# Reading side-chain swaps in a minibinder against a NifU N-terminal domain

The target is the NIF system FeS cluster assembly NifU N-terminal domain-containing protein from a Gemmatimonadota bacterium.

Target sequence: MTSILSLHQQLILDHYRNPRNKTPLAHYDLQGTATNPLCGDEVTLQLNLEGETISKIGFEGKGCSISQAAASMLSTHLSGKTLKEAVLFVTRFRTMMDPSTEELDATLMGNLVAFQGVQKFPLKIRCVLVFYEAFQDAIKDRDQQWK

Starting binder sequence: SDDLEEQLEEVIKLYDELVKLVIKSIKSGKPKIKEVRELSAKFQDALVELLEKIDEDDDDDDNKPDIKEKALKLFYNYLMISEAYEKFVEKLQQ

In silico complex, binder last:
């Protein structure tokens, strides 16, 4: 019988084997990079903007299936958002990954709820959040404008 | 099919080799970071190749659901052993 854990694993492995947006952009407006030296994860992402809207997103990287699947899945959620909307979205995702978070409206995260089971593995949470850190790096100068 | 069973056996072998390597690393106190990363990548790549083959195969093999479930259990077990290994490495860096 297929469990909810099995369905979540299939989503993660699908994004690992068939990554979305894992193609660097030849031309980009913003770029950010992050690593997790403990497990060797690396993510570099690039954004094209039309005004304040993310018109195109690409990334490259290496690492475990968890970090690469998270990068793939998050990138699909950010395309088409304004930078402000994207910041709010990735911050909610980080909050969902916090083990102390008891209740979160899963409908706000879509398929990213597949990573909730990773909360059992605190060091794997670092892998999940490498893309989040790369995104924050990409927007660091502009993020100050919204505070 | 017999091809899917052979691919599953390869994934299991890689998982077993990874477990043995991690245990050896912890017992010796030597992190073996490059070796563990390489074998982990081999395991994960073999796992996704098996899952891709399962999805692509037009064969109505009765064993496909069992093979897929076993593969996914191995991924969960991999996450457990990987976490234990990383805790060991983190302590060595203190």
């Amino acid at each position: 019988m297929t469990s909810i854990l099995s369905l979540h694993q299939q989503l993660i492995l699908d994004h690992y084997r068939n990554p979305r947006n894992k193609t660097p952009l030849a031309h980009y407006d913003l770029q950010g990079t992050a690593t997790n030296p403990l497990c060797g994860d690396e993510v570099t992402l690039q954004l094209n903007l039309e005004g304040e809207t993310i018109s195109k997103i690409g990334f490259e990287g290496k690492g475990c299936s968890i970090s690469q699947a998270a990068a793939s899945m998050l990138s699909t959620h950010l395309s088409g958002k304004t930078l402000k909307e994207a910041v709010l979205f990735v911050t909610r995702f980080r909050t969902m990954m916090d083990p102390s978070t008891e209740e979160l409206d899963a409908t706000l995260m879509g398929n990213l709820v597949a990573f909730q089971g990773v909360q059992k593995f605190p060091l794997k949470i670092r892998c999940v959040l490498v893309f989040y850190e790369a995104f924050q790096d990409a927007i660091k100068d502009r993020d100050q404008q919204w505070k | 099919s017999d091809d899917l069973e052979e691919q599953l056996e390869e994934v299991i072998k890689l998982y077993d080799e990874l477990v043995k390597l991690v245990i050896k690393s912890i017992k010796s106190g030597k992190p073996k970071i490059k070796e563990v990363r390489e074998l982990s990548a081999k395991f994960q790549d073999a796992l996704v190749e098996l899952l891709e083959k399962i999805d692509e195969d037009d064969d109505d093999d009765d064993n496909k659901p069992d093979i897929k479930e076993k593969a996914l259990k191995l991924f969960y077990n991999y996450l457990m052993i990987s976490e234990a290994y990383e805790k060991f490495v983190e302590k060595l860096q203190q």

None of these binders has been made or tested, and every structure and outcome is a computed prediction.

## Mutant 1: Lys68 to Pro, Leu79 to Ala, Glu83 to Ser

The model says these binder swaps greatly weaken the interface, so the starting design remains the incumbent. The mutant cannot be placed reliably, which leaves only the old contacts to read. On the target, Lys68 hydrogen-bonds to Gln10, Leu79 rests against Ile66 and Phe121, and Glu83 bonds to the backbone of Leu123 and Lys124. Shorter side chains may forfeit these contacts, and proline may disturb the binder's third helix.

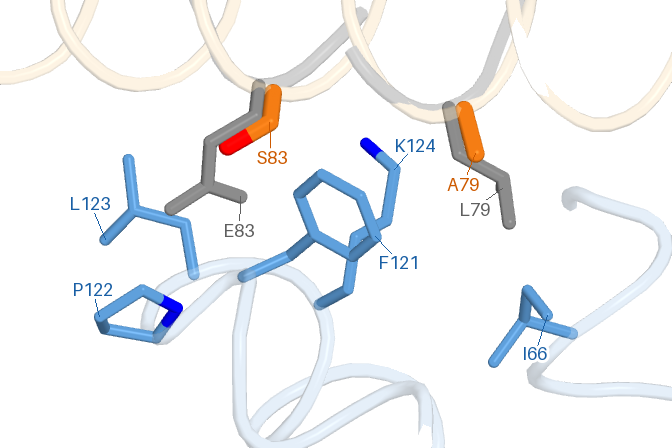
Glu83 to Ser and Leu79 to Ala, laid onto the earlier pose near target Ile66 and Phe121 through Lys124, with old side chains gray, new ones orange and target residues blue. The close-ups each come from a single predicted structure, whose polar contacts are dashed; a bond that most other predictions lack is treated as absent in the text.

## Mutant 2: Leu51 to Gln, Asp55 to Glu, Leu79 to Tyr

With these swaps, the binder is predicted to grip more loosely than the incumbent, which stays. Gln51 still meets target Leu13, but the backbone hydrogen bond to target Arg17 is gone. Glu55 gives up the salt bridge to that arginine, and binder Lys68 and Leu72 lose target Gln10. Tyr79 keeps leucine's partners, so the lost contacts may matter more than the new ring.

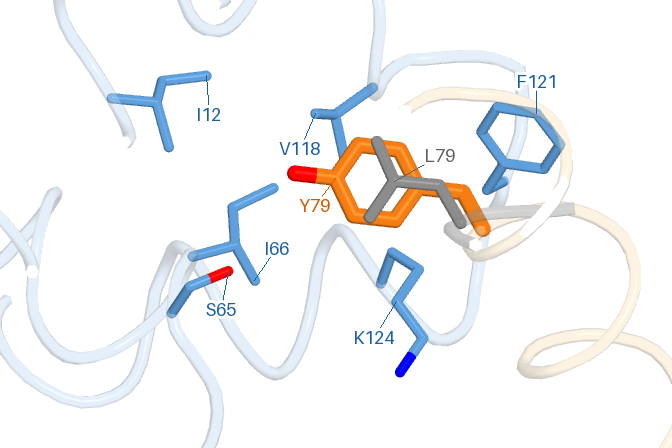
Leu79 to Tyr, with target Ile12, Ser65, Ile66, Val118, Phe121 and Lys124.

## Mutant 3: Val48 to Phe, Leu79 to Arg, Glu86 to Ser

Predicted binding is severely impaired, and the mutant, lacking a dependable pose, is dropped. Val48, in the binder's second helix, lies against target Tyr16 and Arg17, where a ring may not fit. Arg79 would put charge on a hydrophobic patch, and Ser86 cannot form glutamate's salt bridge to target Lys124. Any of these could contribute.

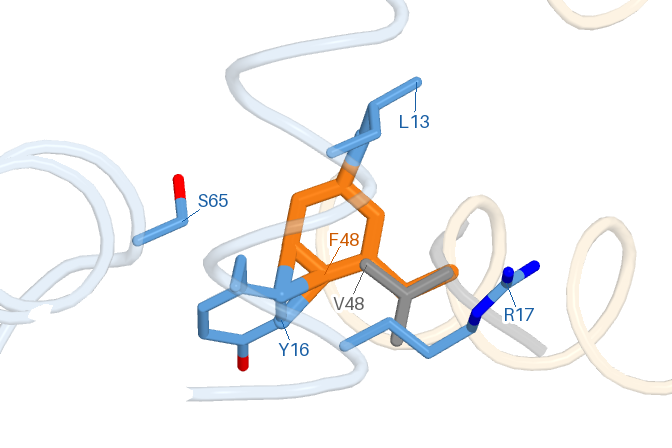
Val48 to Phe, with target Leu13, Tyr16, Arg17 and Ser65.

## Mutant 4: Gln44 to Arg, Glu83 to Val

For this pair, the model expects binding to fall sharply and finds no trustworthy placement. The incumbent stays. Its Gln44 hydrogen-bonds to both the side chain and backbone of target Ser65, an arrangement the longer arginine may not reproduce. Valine has no polar group to replace Glu83's bonds to the target backbone.

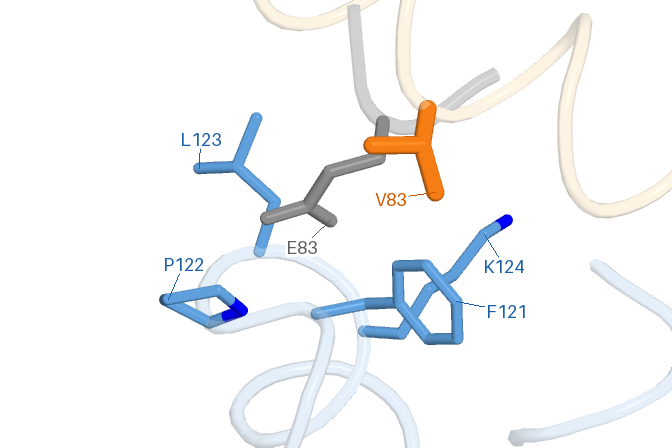
Glu83 to Val, with target Phe121, Pro122, Leu123 and Lys124.

## Mutant 5: Glu83 to Asn, Glu90 to Val

The model says these swaps strengthen the interface, and the mutant becomes the incumbent. Asn83 retains the contact with target Phe121 and the bond to the Leu123 backbone, and now lies against Lys124 instead of bonding to its backbone. Position 83 therefore seems not to need a charge. Val90 trades a salt bridge with target Arg126 for hydrophobic contact with Leu38. The credit cannot be divided.

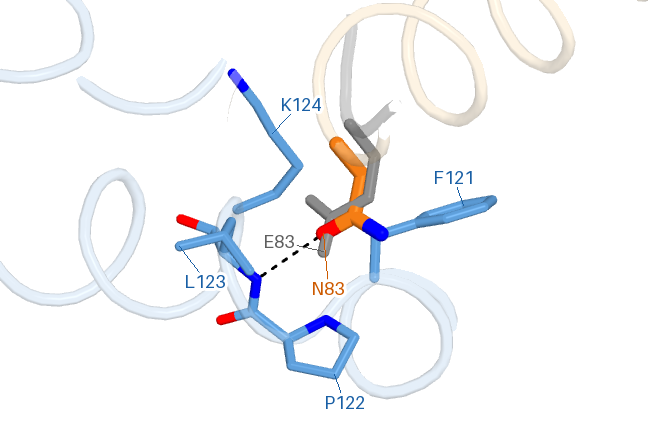
Glu83 to Asn, beside target Phe121 through Lys124.

## Mutant 6: Arg37 to Tyr, Lys68 to Asn, Glu86 to Leu

Once these swaps are made, the predicted grip is far looser than the incumbent's, and they are discarded. Tyr37 loses arginine's hydrogen bond to the backbone of target Pro37 and only grazes the nearby loops. Asn68 scarcely reaches target Gln10. Leu86 keeps target Leu123 but loses Leu38 and the Lys124 salt bridge. The loss may reflect several sites loosening together.

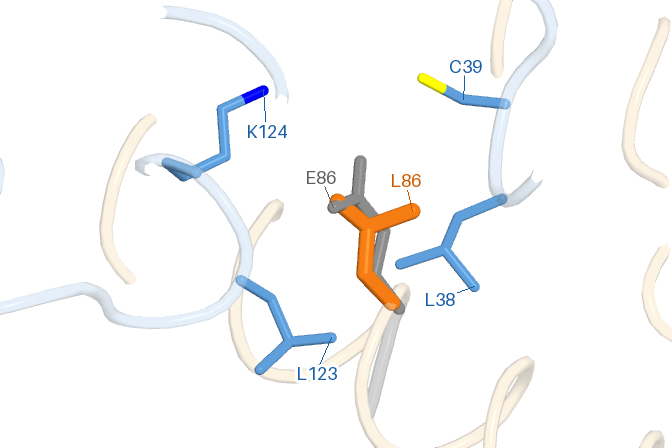
Glu86 to Leu, with target Leu38, Cys39, Leu123 and Lys124.

## Mutant 7: Val48 to Ala, Met80 to Lys

This mutant is improved in predicted binding and takes over as incumbent. Ala48 keeps target Tyr16 and Arg17 and adds Leu13. Nearby, binder Gln44 settles against target Tyr16 and Ser65, and binder Glu49 against Arg17. Lys80 meets target Phe121 as methionine did. A smaller residue at 48 may let the helix sit closer, which would also fit the poor result with phenylalanine, though neither swap is isolated.

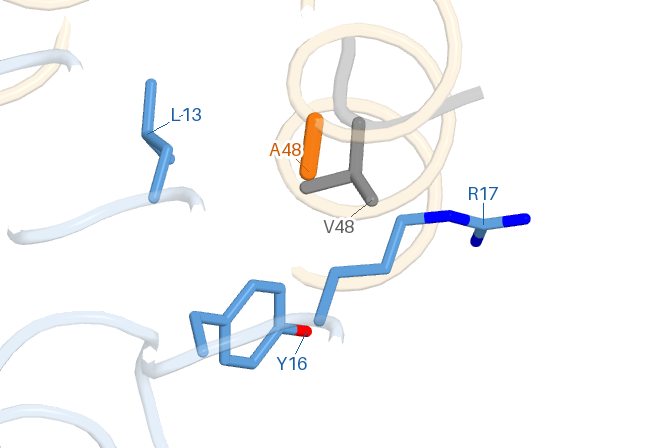
Val48 to Ala, with target Leu13, Tyr16 and Arg17.

## Mutant 8: Arg37 to His, Val90 to Glu

Here the model expects binding to hold, and the incumbent stays. His37 bonds to the backbone of target Leu38 instead of Pro37 and still touches Cys39. Glu90 leaves target Leu38 and regains the Arg126 salt bridge. Both positions appear to have more than one workable arrangement.

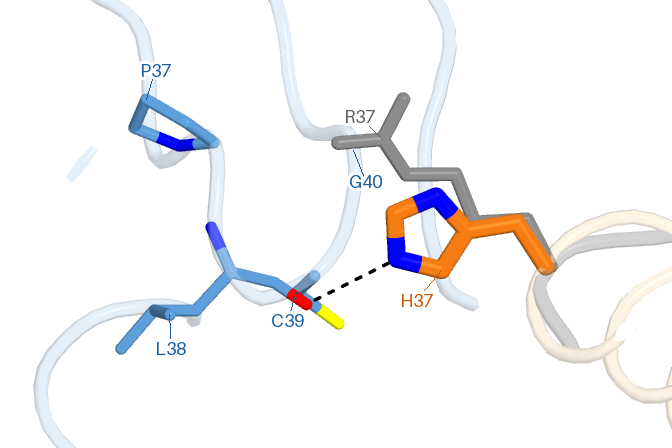
Arg37 to His, with target Pro37, Leu38, Cys39 and Gly40.

## Mutant 9: Glu49 to Trp, Lys68 to Leu, Gln93 to Met

The model says these swaps leave the interface about as strong as before, so they are not adopted. Trp49 lies against target Arg17 as glutamate did, and position 93 has no lasting target contact either way. Leu68 touches target Gln10 without lysine's hydrogen bond, and binder Glu52 loses its bond to target Asn18. Those bonds look dispensable, unless a new contact between binder Leu51 and target Gln10 compensates.

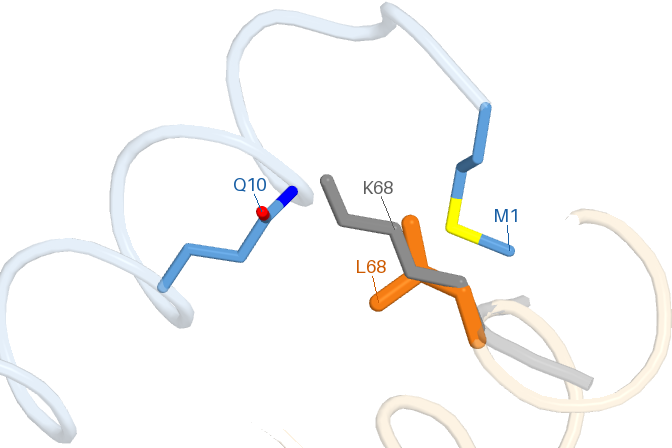
Lys68 to Leu, with target Met1 and Gln10.

## Mutant 10: Gln44 to Glu, Lys64 to Ala, Phe75 to Tyr

With these swaps, the binder is expected to grip more tightly than the incumbent, and it becomes the new one. Glu44 preserves glutamine's contacts with target Tyr16, Cys64 and Ser65, hydrogen bonds included. Binder position 64 stays clear of the target. Tyr75 keeps target Gln9 and Leu13, loses Ile12 and gains a hydrogen bond to Ser65, while binder Tyr76 picks up target Leu5. The new hydroxyl may help, but so may a charged hydrogen-bond acceptor at 44.

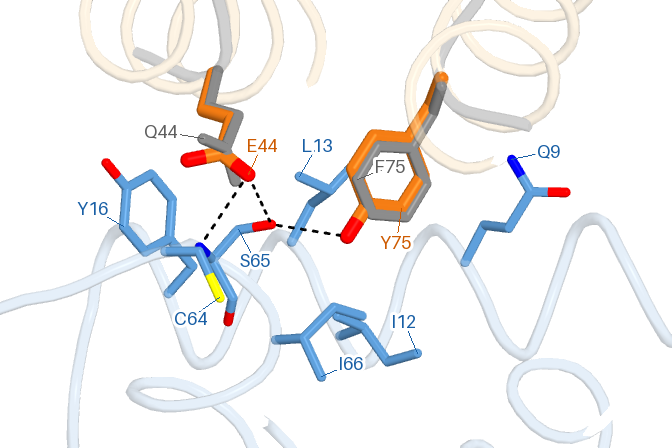
Gln44 to Glu and Phe75 to Tyr, with target Gln9, Ile12, Leu13, Tyr16, Cys64, Ser65 and Ile66.

## Mutant 11: Glu52 to Gln, Leu72 to Trp, Glu86 to Lys

Modelled binding is badly impaired, with no credible pose, and the mutant is set aside. Gln52 removes the charge that pairs with target Arg17. Tryptophan may crowd the spot where Leu72 fits against target Ser6 and Gln10. Lys86 would face its former partner, target Lys124, with a like charge. All are plausible causes.

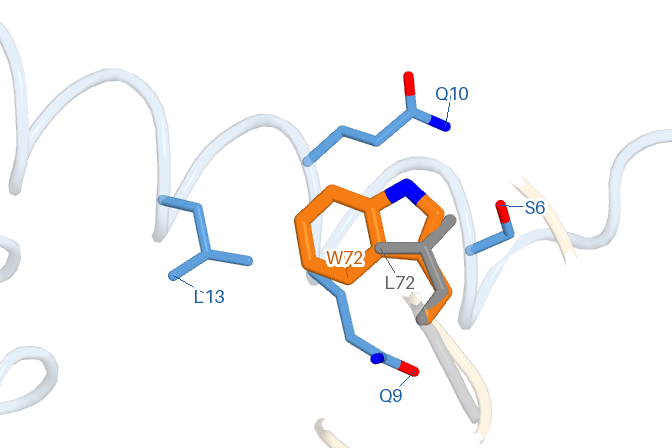
Leu72 to Trp, laid onto the earlier pose beside target Ser6, Gln9, Gln10 and Leu13.

## Mutant 12: Arg37 to Gln, Glu52 to Asp, Glu86 to Ala

For these swaps, the model expects binding to stay level, and the incumbent stands. Gln37 keeps the bond to the target Pro37 backbone. Asp52 holds target Arg17 and Asn18, though it comes near the like-charged Asp14. Ala86 retains only target Leu123, which suggests that the Lys124 salt bridge is not essential.

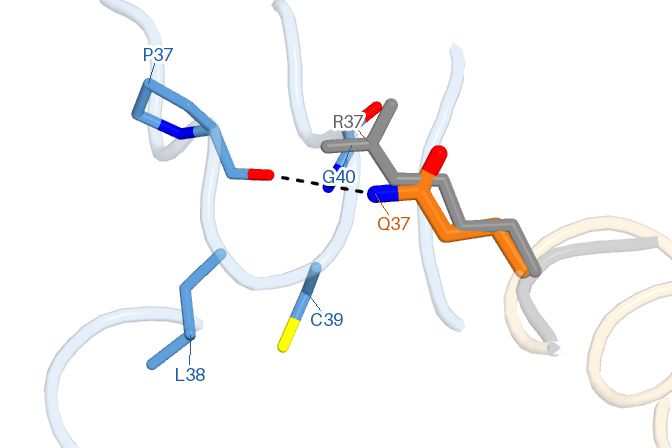
Arg37 to Gln, with target Pro37 through Gly40.

## Mutant 13: Lys68 to Leu, Tyr75 to Glu

The model says this pair weakens the interface drastically, so it is rejected. Neither new residue stays in contact with the target, whereas Lys68 held Gln10 and Tyr75 held Gln9, Leu13 and Ser65. The disruption spreads: binder Arg37 loses its bond to target Pro37, and binder Glu44 loses target Tyr16 and its bond to the Ser65 side chain. Since Leu68 is tolerated in mutant 9, replacing the ring at 75 with a charge is the likelier cause.

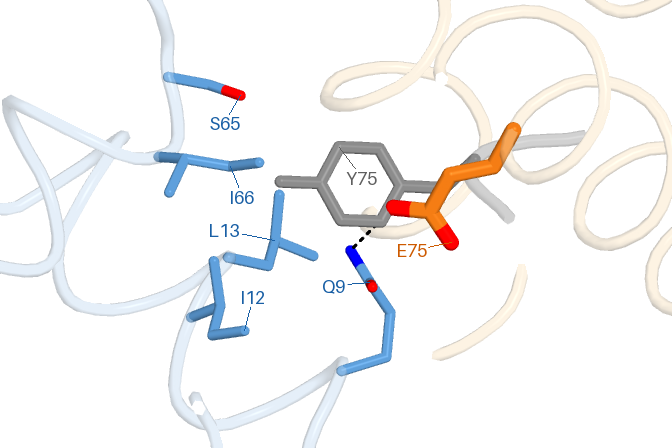
Tyr75 to Glu, with target Gln9, Ile12, Leu13, Ser65 and Ile66.

## Mutant 14: Asp66 to Arg, Glu86 to Leu

Once these swaps are made, the predicted grip about equals that of the incumbent, which is retained. Binder position 66 makes no persistent target contact before or after. Leu86 gives up the salt bridge to target Lys124 but nestles among Leu38, Cys39 and Leu123, so hydrophobic contact may substitute for it. This shifts suspicion in mutant 6 toward Tyr37 or Asn68.

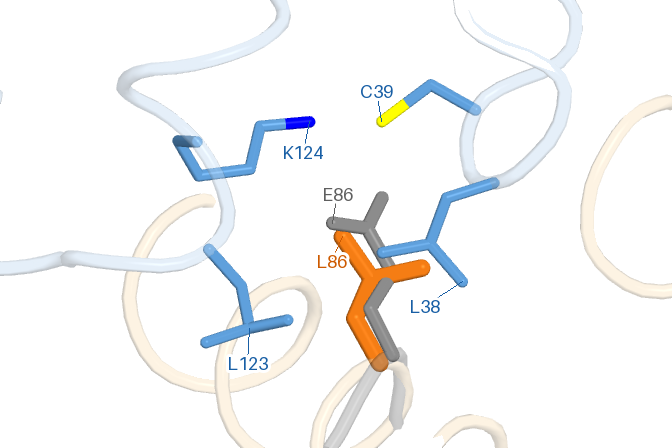
Glu86 to Leu, beside target Leu38, Cys39, Leu123 and Lys124.

## Mutant 15: Leu47 to Val, Lys68 to Glu, Glu86 to Asp

Predicted binding is essentially unchanged, and so is the incumbent. Val47 now only brushes target Leu13, and Glu68 only brushes target Gln10, with no hydrogen bond. Asp86 preserves glutamate's contacts, salt bridge included, and binder Lys87 gains target Leu123. The contacts do not clearly explain why the losses cost so little.

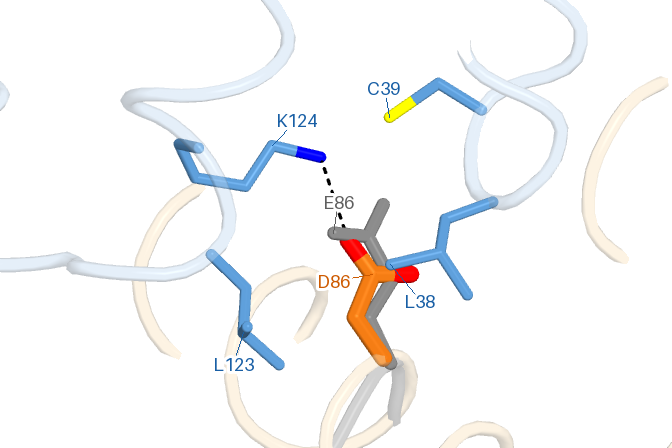
Glu86 to Asp, with target Leu38, Cys39, Leu123 and Lys124.

## Mutant 16: Tyr75 to Phe, Tyr76 to Val

For this pair, the model expects binding to hold, and the incumbent stays. Phe75 loses the bond to target Ser65 but adds Ile12 and Ile66 to its contacts with Gln9 and Leu13. Val76 exchanges target Leu5 and Phe121 for Gln9. The ring at 75 thus seems more important than its hydroxyl.

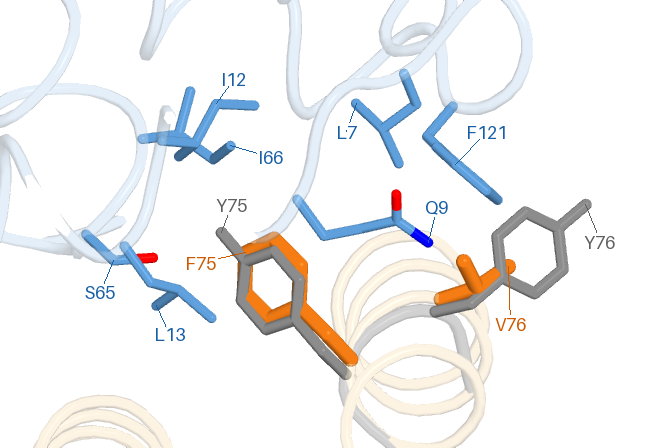
Tyr75 to Phe and Tyr76 to Val, with target Leu7, Gln9, Ile12, Leu13, Ser65, Ile66 and Phe121.

## The final design

The best design is mutant 10, predicted to bind far better than the start, with a confidently modelled interface. It carries Gln44 to Glu, Val48 to Ala, Lys64 to Ala, Phe75 to Tyr, Met80 to Lys, Glu83 to Asn and Glu90 to Val.

Final sequence: SDDLEEQLEEVIKLYDELVKLVIKSIKSGKPKIKEVRELSAKFEDALAELLEKIDEDDDDDDNAPDIKEKALKLYYNYLKISNAYEKFVVKLQQ

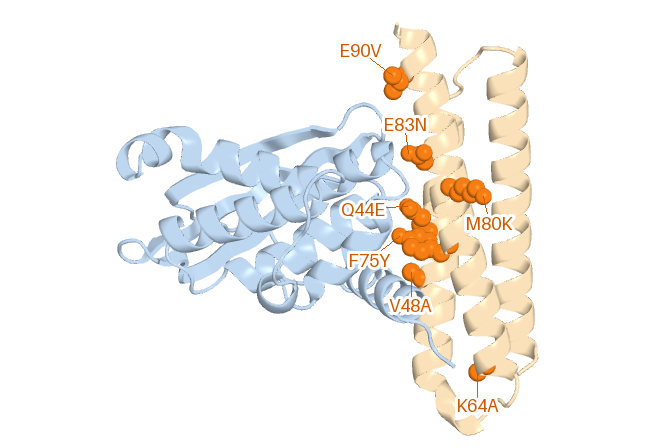
The whole final complex, target pale blue and binder pale orange, with side chains that differ from the start as orange spheres.

## What this target wants

Every mutant combines swaps, so these preferences are inferences. In the binder's second helix, the predictions favor Glu or Gln at 44 to bond with target Ser65, a small residue at 48 against Leu13, Tyr16 and Arg17, and an acid at 52 facing Arg17. At binder position 37, Arg, His or Gln can each bond to the target's loop backbone.

In the third helix, they favor leucine at 72 against target Ser6 and Gln10, an aromatic ring at 75 against Gln9 and Leu13, and leucine at 79 against Ile66 and Phe121. Asparagine at 83 suits the target's Leu123 backbone. Binder position 86 accepts Glu, Asp, Ala or Leu, position 90 accepts Val or Glu, and position 68 tolerates Lys, Leu or Glu.

The predictions argue most directly against replacing the binder's ring at 75 with an acid. They also counsel against large rings at 37, 48 or 72, positive charge at 44 or 86, proline at 68, Ser or Val at 83, and Ala, Tyr or Arg at 79.